The target is the bacterial 23S rRNA (guanosine-2'-O-)-methyltransferase RlmB.

Target sequence: MIRERKSKKERRAERDQAMLRYTKQRQRNLLAKSGVHEFIVVLDHMKAGFNVAKIFRSAEAFGAHEVHLVNIGPFDPAPGKGAFKKVPARFFDNFDQSYRELTKRGYQIVKLEGGCKRLLTNFRMDSKIAFVLGHEEWGHSFKEEDYPEILSVSIPQFGQVESLNVSVAASIVMYEYVRQHQGPV

Starting minibinder: DDDDDDDDDDDDDEFFDYIQQKAIKRAIEMIKEGSDKEEIETLLERMEQAFTNPEFQRIAKYYLKNL

Structure prediction before any mutation:
Amino acid sequence: MIRERKSKKERRAERDQAMLRYTKQRQRNLLAKSGVHEFIVVLDHMKAGFNVAKIFRSAEAFGAHEVHLVNIGPFDPAPGKGAFKKVPARFFDNFDQSYRELTKRGYQIVKLEGGCKRLLTNFRMDSKIAFVLGHEEWGHSFKEEDYPEILSVSIPQFGQVESLNVSVAASIVMYEYVRQHQGPV
Amino acid sequence: DDDDDDDDDDDDDEFFDYIQQKAIKRAIEMIKEGSDKEEIETLLERMEQAFTNPEFQRIAKYYLKNL
Repeated sequence: MIRERKSKKERRAERDQAMLRYTKQRQRNLLAKSGVHEFIVVLDHMKAGFNVAKIFRSAEAFGAHEVHLVNIGPFDPAPGKGAFKKVPARFFDNFDQSYRELTKRGYQIVKLEGGCKRLLTNFRMDSKIAFVLGHEEWGHSFKEEDYPEILSVSIPQFGQVESLNVSVAASIVMYEYVRQHQGPV
Repeated sequence: DDDDDDDDDDDDDEFFDYIQQKAIKRAIEMIKEGSDKEEIETLLERMEQAFTNPEFQRIAKYYLKNL
């Protein structure tokens, strides 16, 4: 079997198609309705890559209220299987804008980090909670001392080699929310 | 209707105008029904930020200012 490398022209055409998919789905997102749960996922300056689309897929499946995209450019939504059209998306230039919106609406705000004493498995979630997920390499975009009311929470990890992929971490925290709140009756 | 996201033809402007008109209609219906003001503001802000047609951007801005 022969594998061919894509030409420079073919790679540009693929990026243009991904951009058109993004732009069209972002328009359709204006018509999206919130899921059955009140939780919000905040994506803080995350790479505009496939992980963003995968997080939308989990957010749709777990009934998220909305997703905040903080300083995240256009991404290819294809891995999300249409979920970007279905979960309301909010776009902010910086974290403080998202924070002010969440605070105004009475949201408990937690950020996911490794190595915290506070573990997801022992943390009681309010129904109106926002989960902040940071950049895969640089963490969150804000200084902890500027937001002292934001709690840090860890998913328990017992290995030593690498951290969880951010889309996997997002799915775990969303499932824990559903576990605590059991969905609609 | 979700299967048509990848189509790239002369209808792109019609697609964008159609969706943007539907979003405007939704915002107007929410205003008429007396929906939560914060929900209406949120939709109008998202519309202003995401719209590509300048005329529809002006309409979203008008309603946001006069809400």

All structures and outcomes described here are computed predictions, not measurements, and real binding may differ.

The D5->T + R26->L mutant's predicted binding parallels that of the working design, the best so far, which here is the starting sequence. Binder D5, in the acidic N-terminal loop, gives up its salt bridges to target R28 and K85. Binder R26, in helix 1, trades hydrogen bonds to the backbone of target L30, L31 and A32 for a leucine that grazes L31. These polar links seem dispensable at this stage, though the two edits could offset each other. Neither is kept.

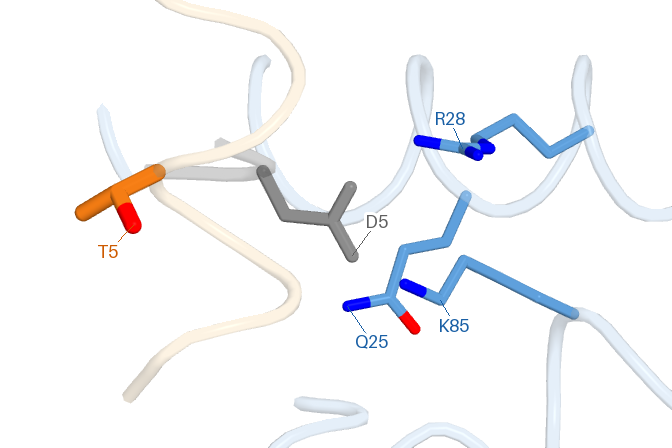
D5->T is shown near target Q25, R28 and K85, with the old side chain gray, the new one orange and target residues blue. Here and below, any dashes link polar atoms that lie close in one sampled model; some don't hold up in repeat predictions, and the text doesn't count them.

The M47->I mutant is predicted to bind far less tightly than the working design. Binder M47, in helix 2, rests against target L30, and with isoleucine there the complex can no longer be modelled reliably. Both residues are hydrophobic, so the trouble may be shape: isoleucine branches near the backbone and lacks methionine's flexible reach. M47 stays.

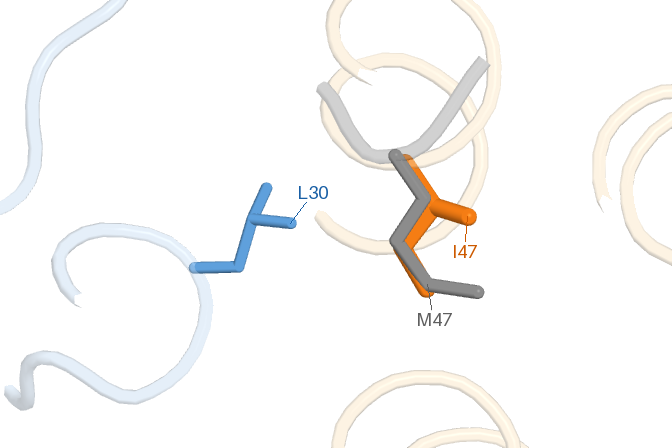
M47->I is shown with target L30.

The T42->V mutant is expected to bind more avidly than the working design. Old and new side chains alike lie against R90, on a target strand. Valine keeps threonine's shape but replaces its hydroxyl with a methyl group, which probably suits the hydrocarbon stem of the arginine. This helix 2 edit is carried forward.

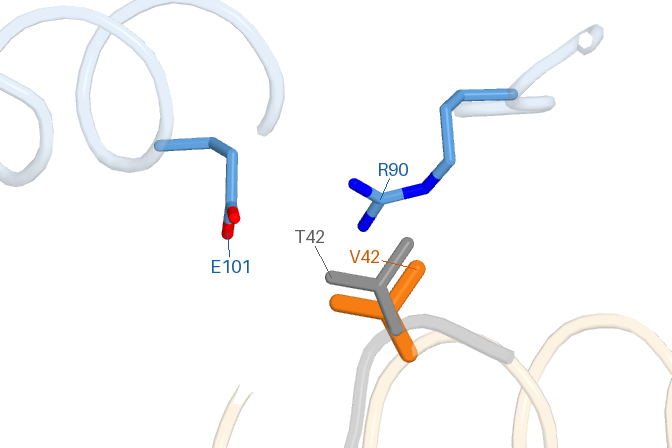
T42->V is shown with target R90 and E101.

With the working design as the baseline, F51->Y sharply lowers predicted affinity. Binder F51, in the loop after helix 2, contacts target L30, whereas the tyrosine mutant yields no trustworthy placement on the target. The added hydroxyl may be crowded or lack a hydrogen-bonding partner, but there is no reliable structure to check. F51 is retained.

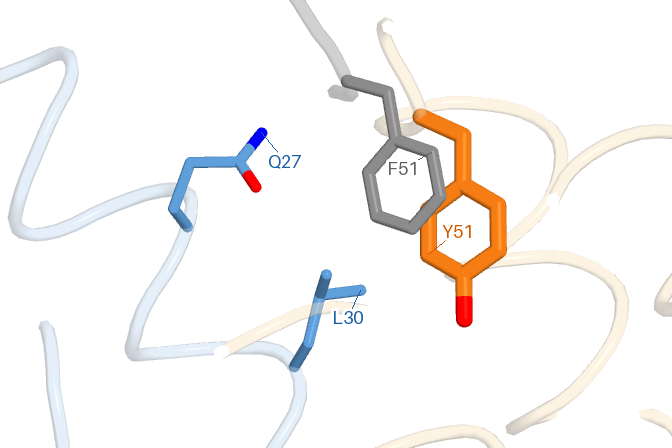
F51->Y is shown with target Q27 and L30.

E41->R makes the binder a much better predicted partner for the target. The glutamate, in helix 2, has no lasting contact across the interface. Arginine forms a salt bridge with target E101 and lies along K104, gains that apparently outweigh the nearby positive charges of target R90, K104 and R105. Elsewhere, binder E39 gains a hydrogen bond to target H65 and binder R46 meets target P88, while some helix 1 contacts fade. R41 joins V42 in the working design.

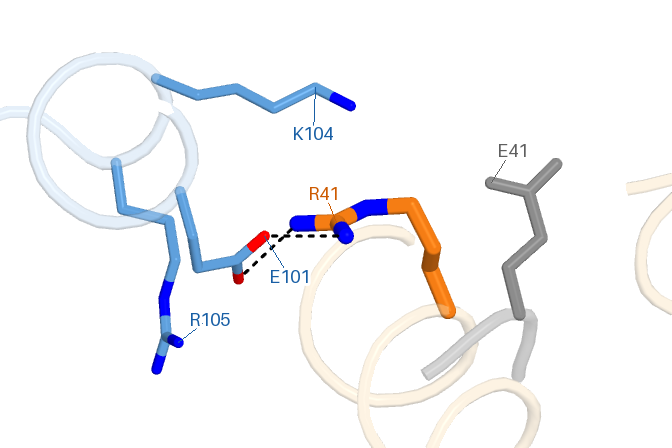
E41->R is shown with target E101, K104 and R105.

For I19->T, the expected change in binding is a large decrease. From helix 1, binder I19 spans target Q27, R28 and L31, but threonine reaches only Q27. The smaller, more polar side chain probably leaves the leucine and the arginine stem poorly covered. Binder R41 also loses its contact with target K104. I19 stays.

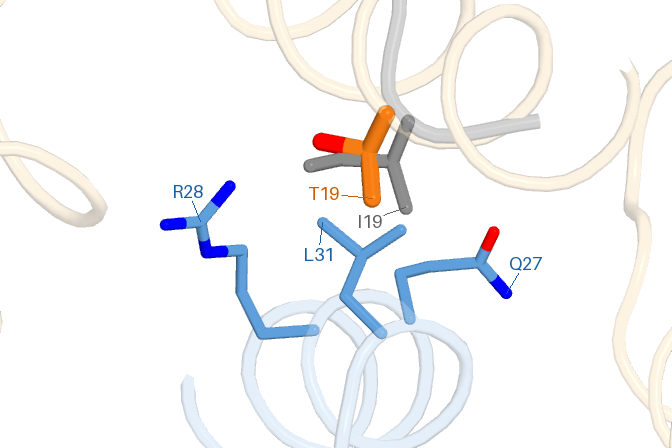
I19->T is shown with target Q27, R28 and L31.

The F16->E mutant underperforms the working design in predicted binding. One turn from I19, the binder's phenylalanine covers target T23, K24 and Q27, of which glutamate keeps only Q27. A negative charge might seem suited to a lysine neighbor, yet no salt bridge appears, suggesting that this patch favors a broad nonpolar surface. The edit is dropped.

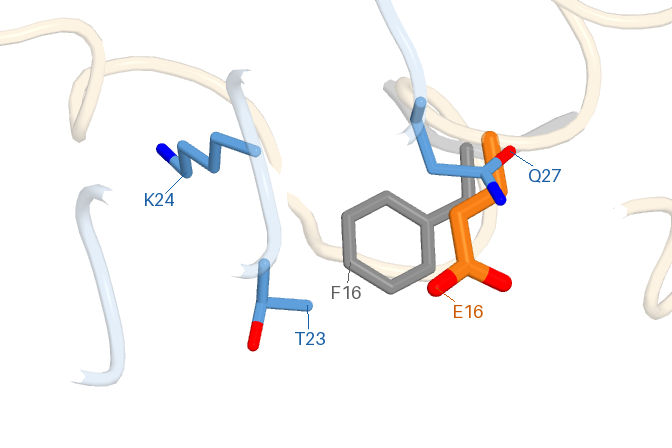
F16->E is shown with target T23, K24 and Q27.

The Q20->F + R41->N mutant is predicted to bind much less tightly than the working design. Binder Q20, in helix 1, loses its hydrogen bond to target Q27, and the short, neutral asparagine at 41 loses the links to target E101 and K104. Neither replacement holds on to the target, and the binder shifts position. Removing R41 is a plausible cause, given its earlier benefit, but the two effects cannot be separated. Both edits are discarded.

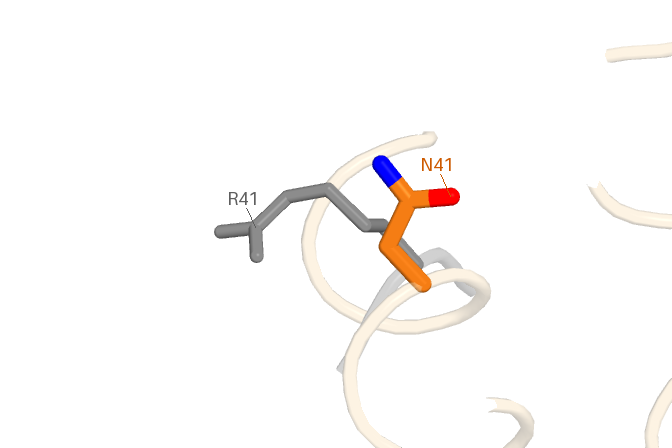
R41->N is shown with the old binder overlaid on the new pose and no target residue near enough to draw.

The V42->Q mutant is expected to bind far less avidly than the working design. Valine's firm contact with target R90 gives way to glancing ones with E66, R90, E101 and R105, and binder E39 loses its hydrogen bond to target H65. Together with the threonine result, this suggests that the site prefers a compact, nonpolar side chain to a polar one, especially a long one. V42 remains.

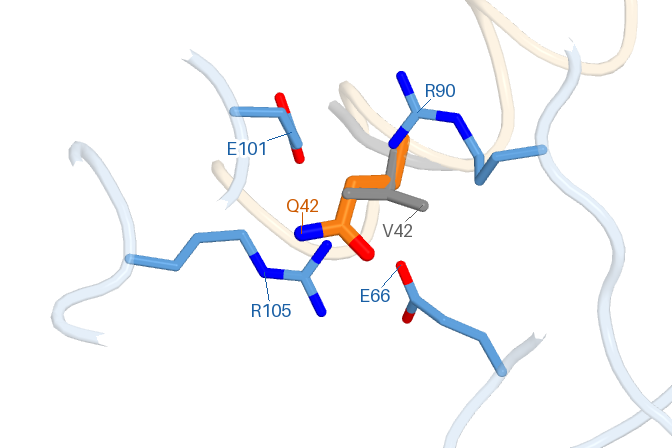
V42->Q is shown with target E66, R90, E101 and R105.

Relative to the working design, E38->D leaves predicted affinity about the same. Binder E38, in helix 2, only brushes target K104, while the shorter aspartate rests against R105. Either way an acid sits beside basic residues, which may explain the tolerance. The working design keeps E38.

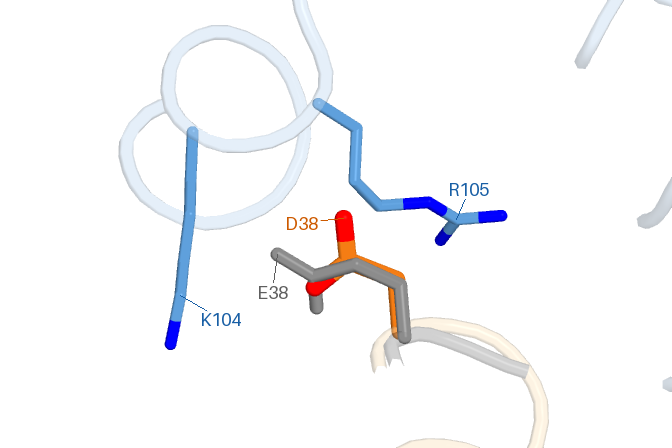
E38->D is shown with target K104 and R105.

D9->N makes no appreciable difference to modelled binding. Neither side chain at this position in the binder's N-terminal loop stays in touch with the target, so the lost charge has no evident partner to miss. The edit is not adopted.

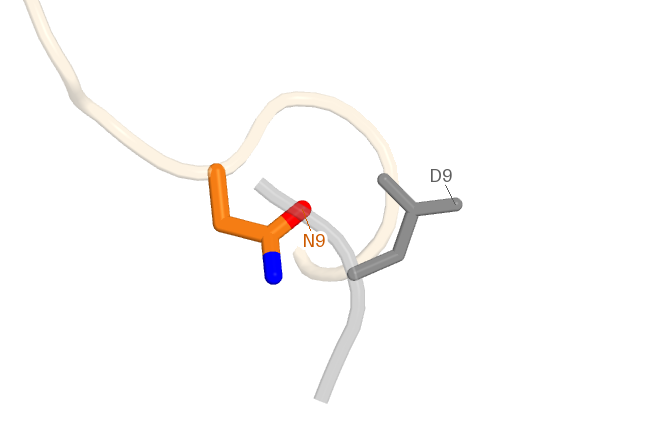
D9->N is shown with the old binder overlaid on the new pose and no target residue within drawing range.

For D7->Y, the expected change in binding is negligible. Binder D7 has no persistent contact in the working design. The mutant gains a backbone hydrogen bond between position 7 and target K24, and a salt bridge between binder D5 and target R28. Such contacts from a probably mobile loop seem to count for little, and D7 stays.

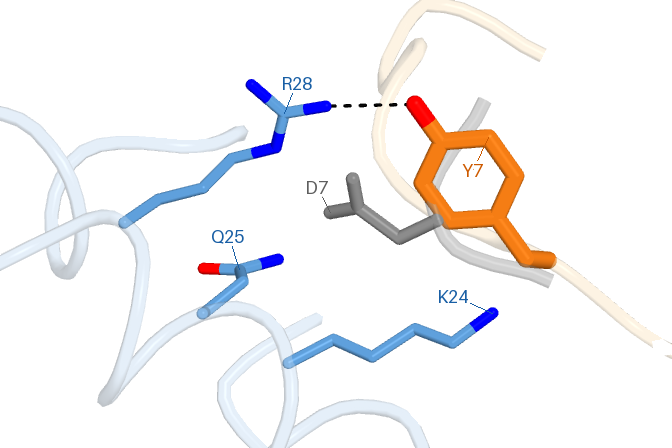
D7->Y is shown with target K24, Q25 and R28.

The E45->Y mutant's predicted binding falls short of the working design's. Binder E45, in helix 2, forms a salt bridge with target R90, despite lying near the acidic E101. Tyrosine forfeits that pairing and only skims target F91, and the hydrogen bond from binder E39 to target H65 also disappears. The charge pair appears to be worth more than the ring, so E45 is kept.

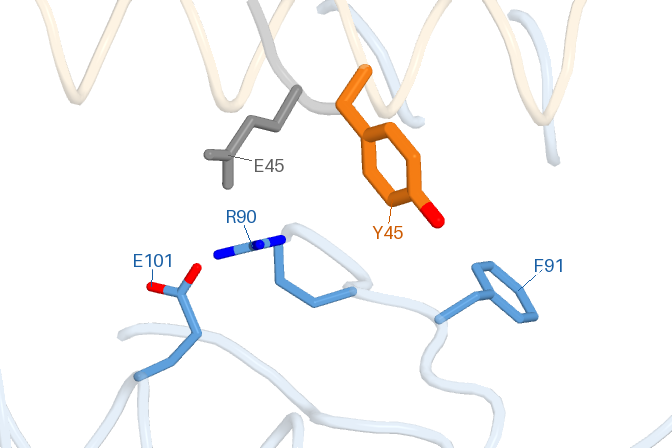
E45->Y is shown with target R90, F91 and E101.

The F15->L + A50->E mutant is predicted to bind more tightly than the working design. In helix 1, leucine keeps the contact with target K24 but gives up R28. In helix 2, glutamate preserves alanine's contact with target L30 and backbone hydrogen bond to Q27, and also reaches the target's R26 to form a salt bridge. Binder I19 now touches target L30 as well. The salt bridge is an appealing explanation, but neither edit is tested alone. Both are carried forward.

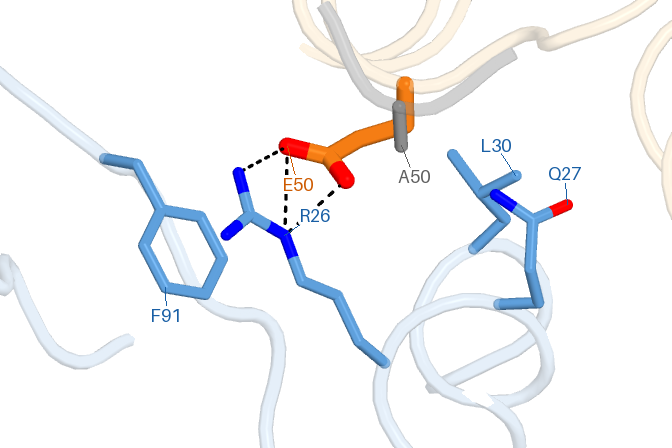
A50->E is shown with target R26, Q27, L30 and F91.

The D10->L mutant is expected to bind less avidly than the working design. Neither residue at this binder loop position has a stable target contact, so direct contacts do not explain the result. The effect may be indirect, since binder F16 slips off target T23 and K24 and binder Q20 loses its hydrogen bond to target Q27. D10 is retained.

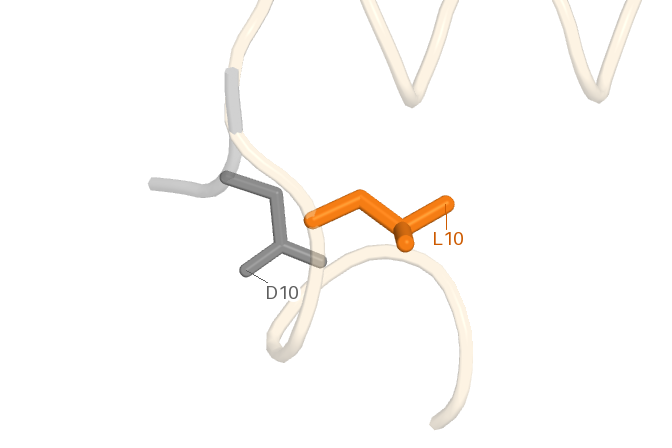
D10->L is shown with the old binder overlaid on the new pose and no target residue close enough to include.

Tried again on the updated working design, E38->D keeps predicted affinity near the baseline. Aspartate once more settles against target R105, where glutamate only grazes K104 and R105, and binder E39 gains a salt bridge to R105. The extra contact brings no clear benefit, so E38 stays.

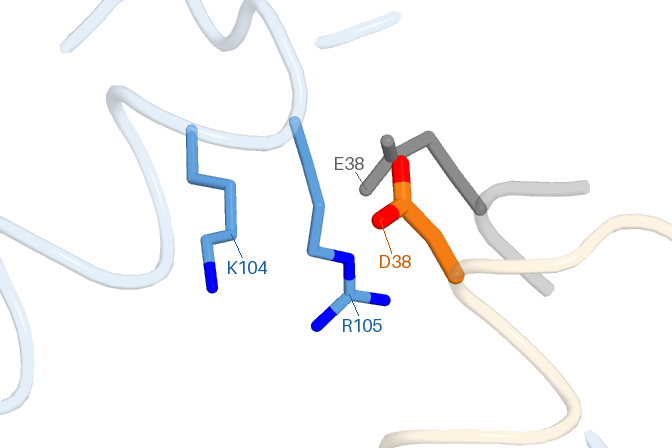
E38->D is shown beside target K104 and R105.

R26->S makes the binder's predicted grip on the target much weaker. The binder's R26 now lies against K33, in a target loop, despite their shared positive charge, and serine loses that contact. Leucine was tolerated here earlier, so side-chain bulk or helix stability may matter more than charge, although that mutant had a different background and a second edit. R26 is kept.

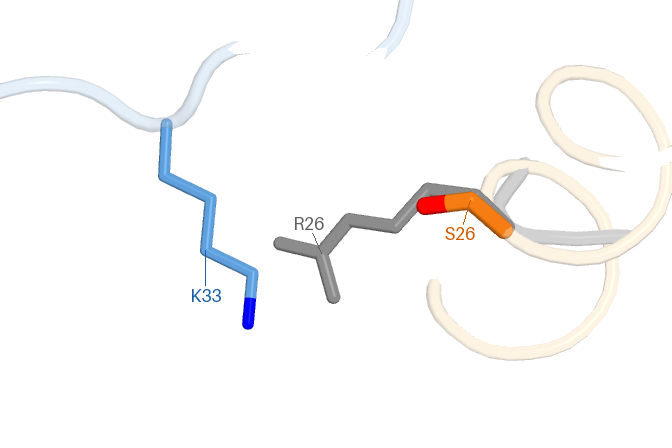
R26->S is shown with target K33.

The best design overall carries F15->L + E41->R + T42->V + A50->E. It is predicted to bind far better than the starting design, with a confidently modelled interface.

Final sequence: DDDDDDDDDDDDDELFDYIQQKAIKRAIEMIKEGSDKEEIRVLLERMEQEFTNPEFQRIAKYYLKNL

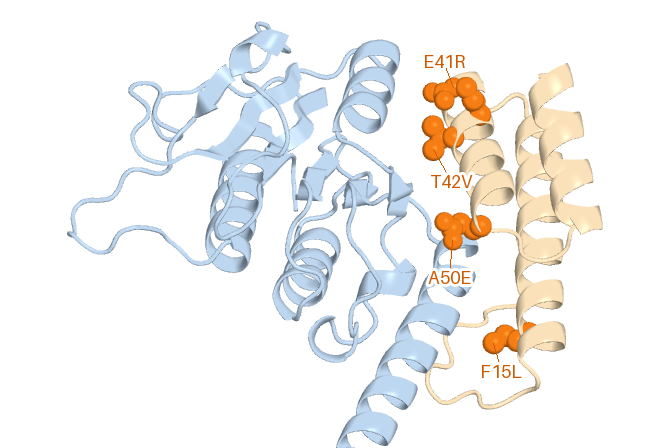
The final complex is shown with the target pale blue, the binder pale orange and the side chains that differ from the start as orange spheres.

The predictions favor a binder that engages two regions of this target. Along the target helix from T23 to L31, they favor nonpolar cover: a broad ring at binder position 16, isoleucine at 19 and phenylalanine at 51, with methionine preserved at 47. Leucine at 15 and a glutamate at 50 that pairs with target R26 are favored as a combination. Just past that helix, binder position 26 appears to need a substantial side chain. Binder Q20 and R46 supply hydrogen bonds to target Q27 and N29, though neither is tested alone.

Around target R90 and E101, the predictions favor individually matched side chains: arginine at binder position 41 for E101, and compact valine at 42 and glutamate at 45 for R90. They disfavor polar replacements at 16, 19 and 42, serine at 26, and even the conservative-looking M47->I and F51->Y. Position 38 accepts either acid. The edits tried in the N-terminal loop offer no predicted gain, and leucine at 10 is best avoided even though it makes no lasting contact with the target.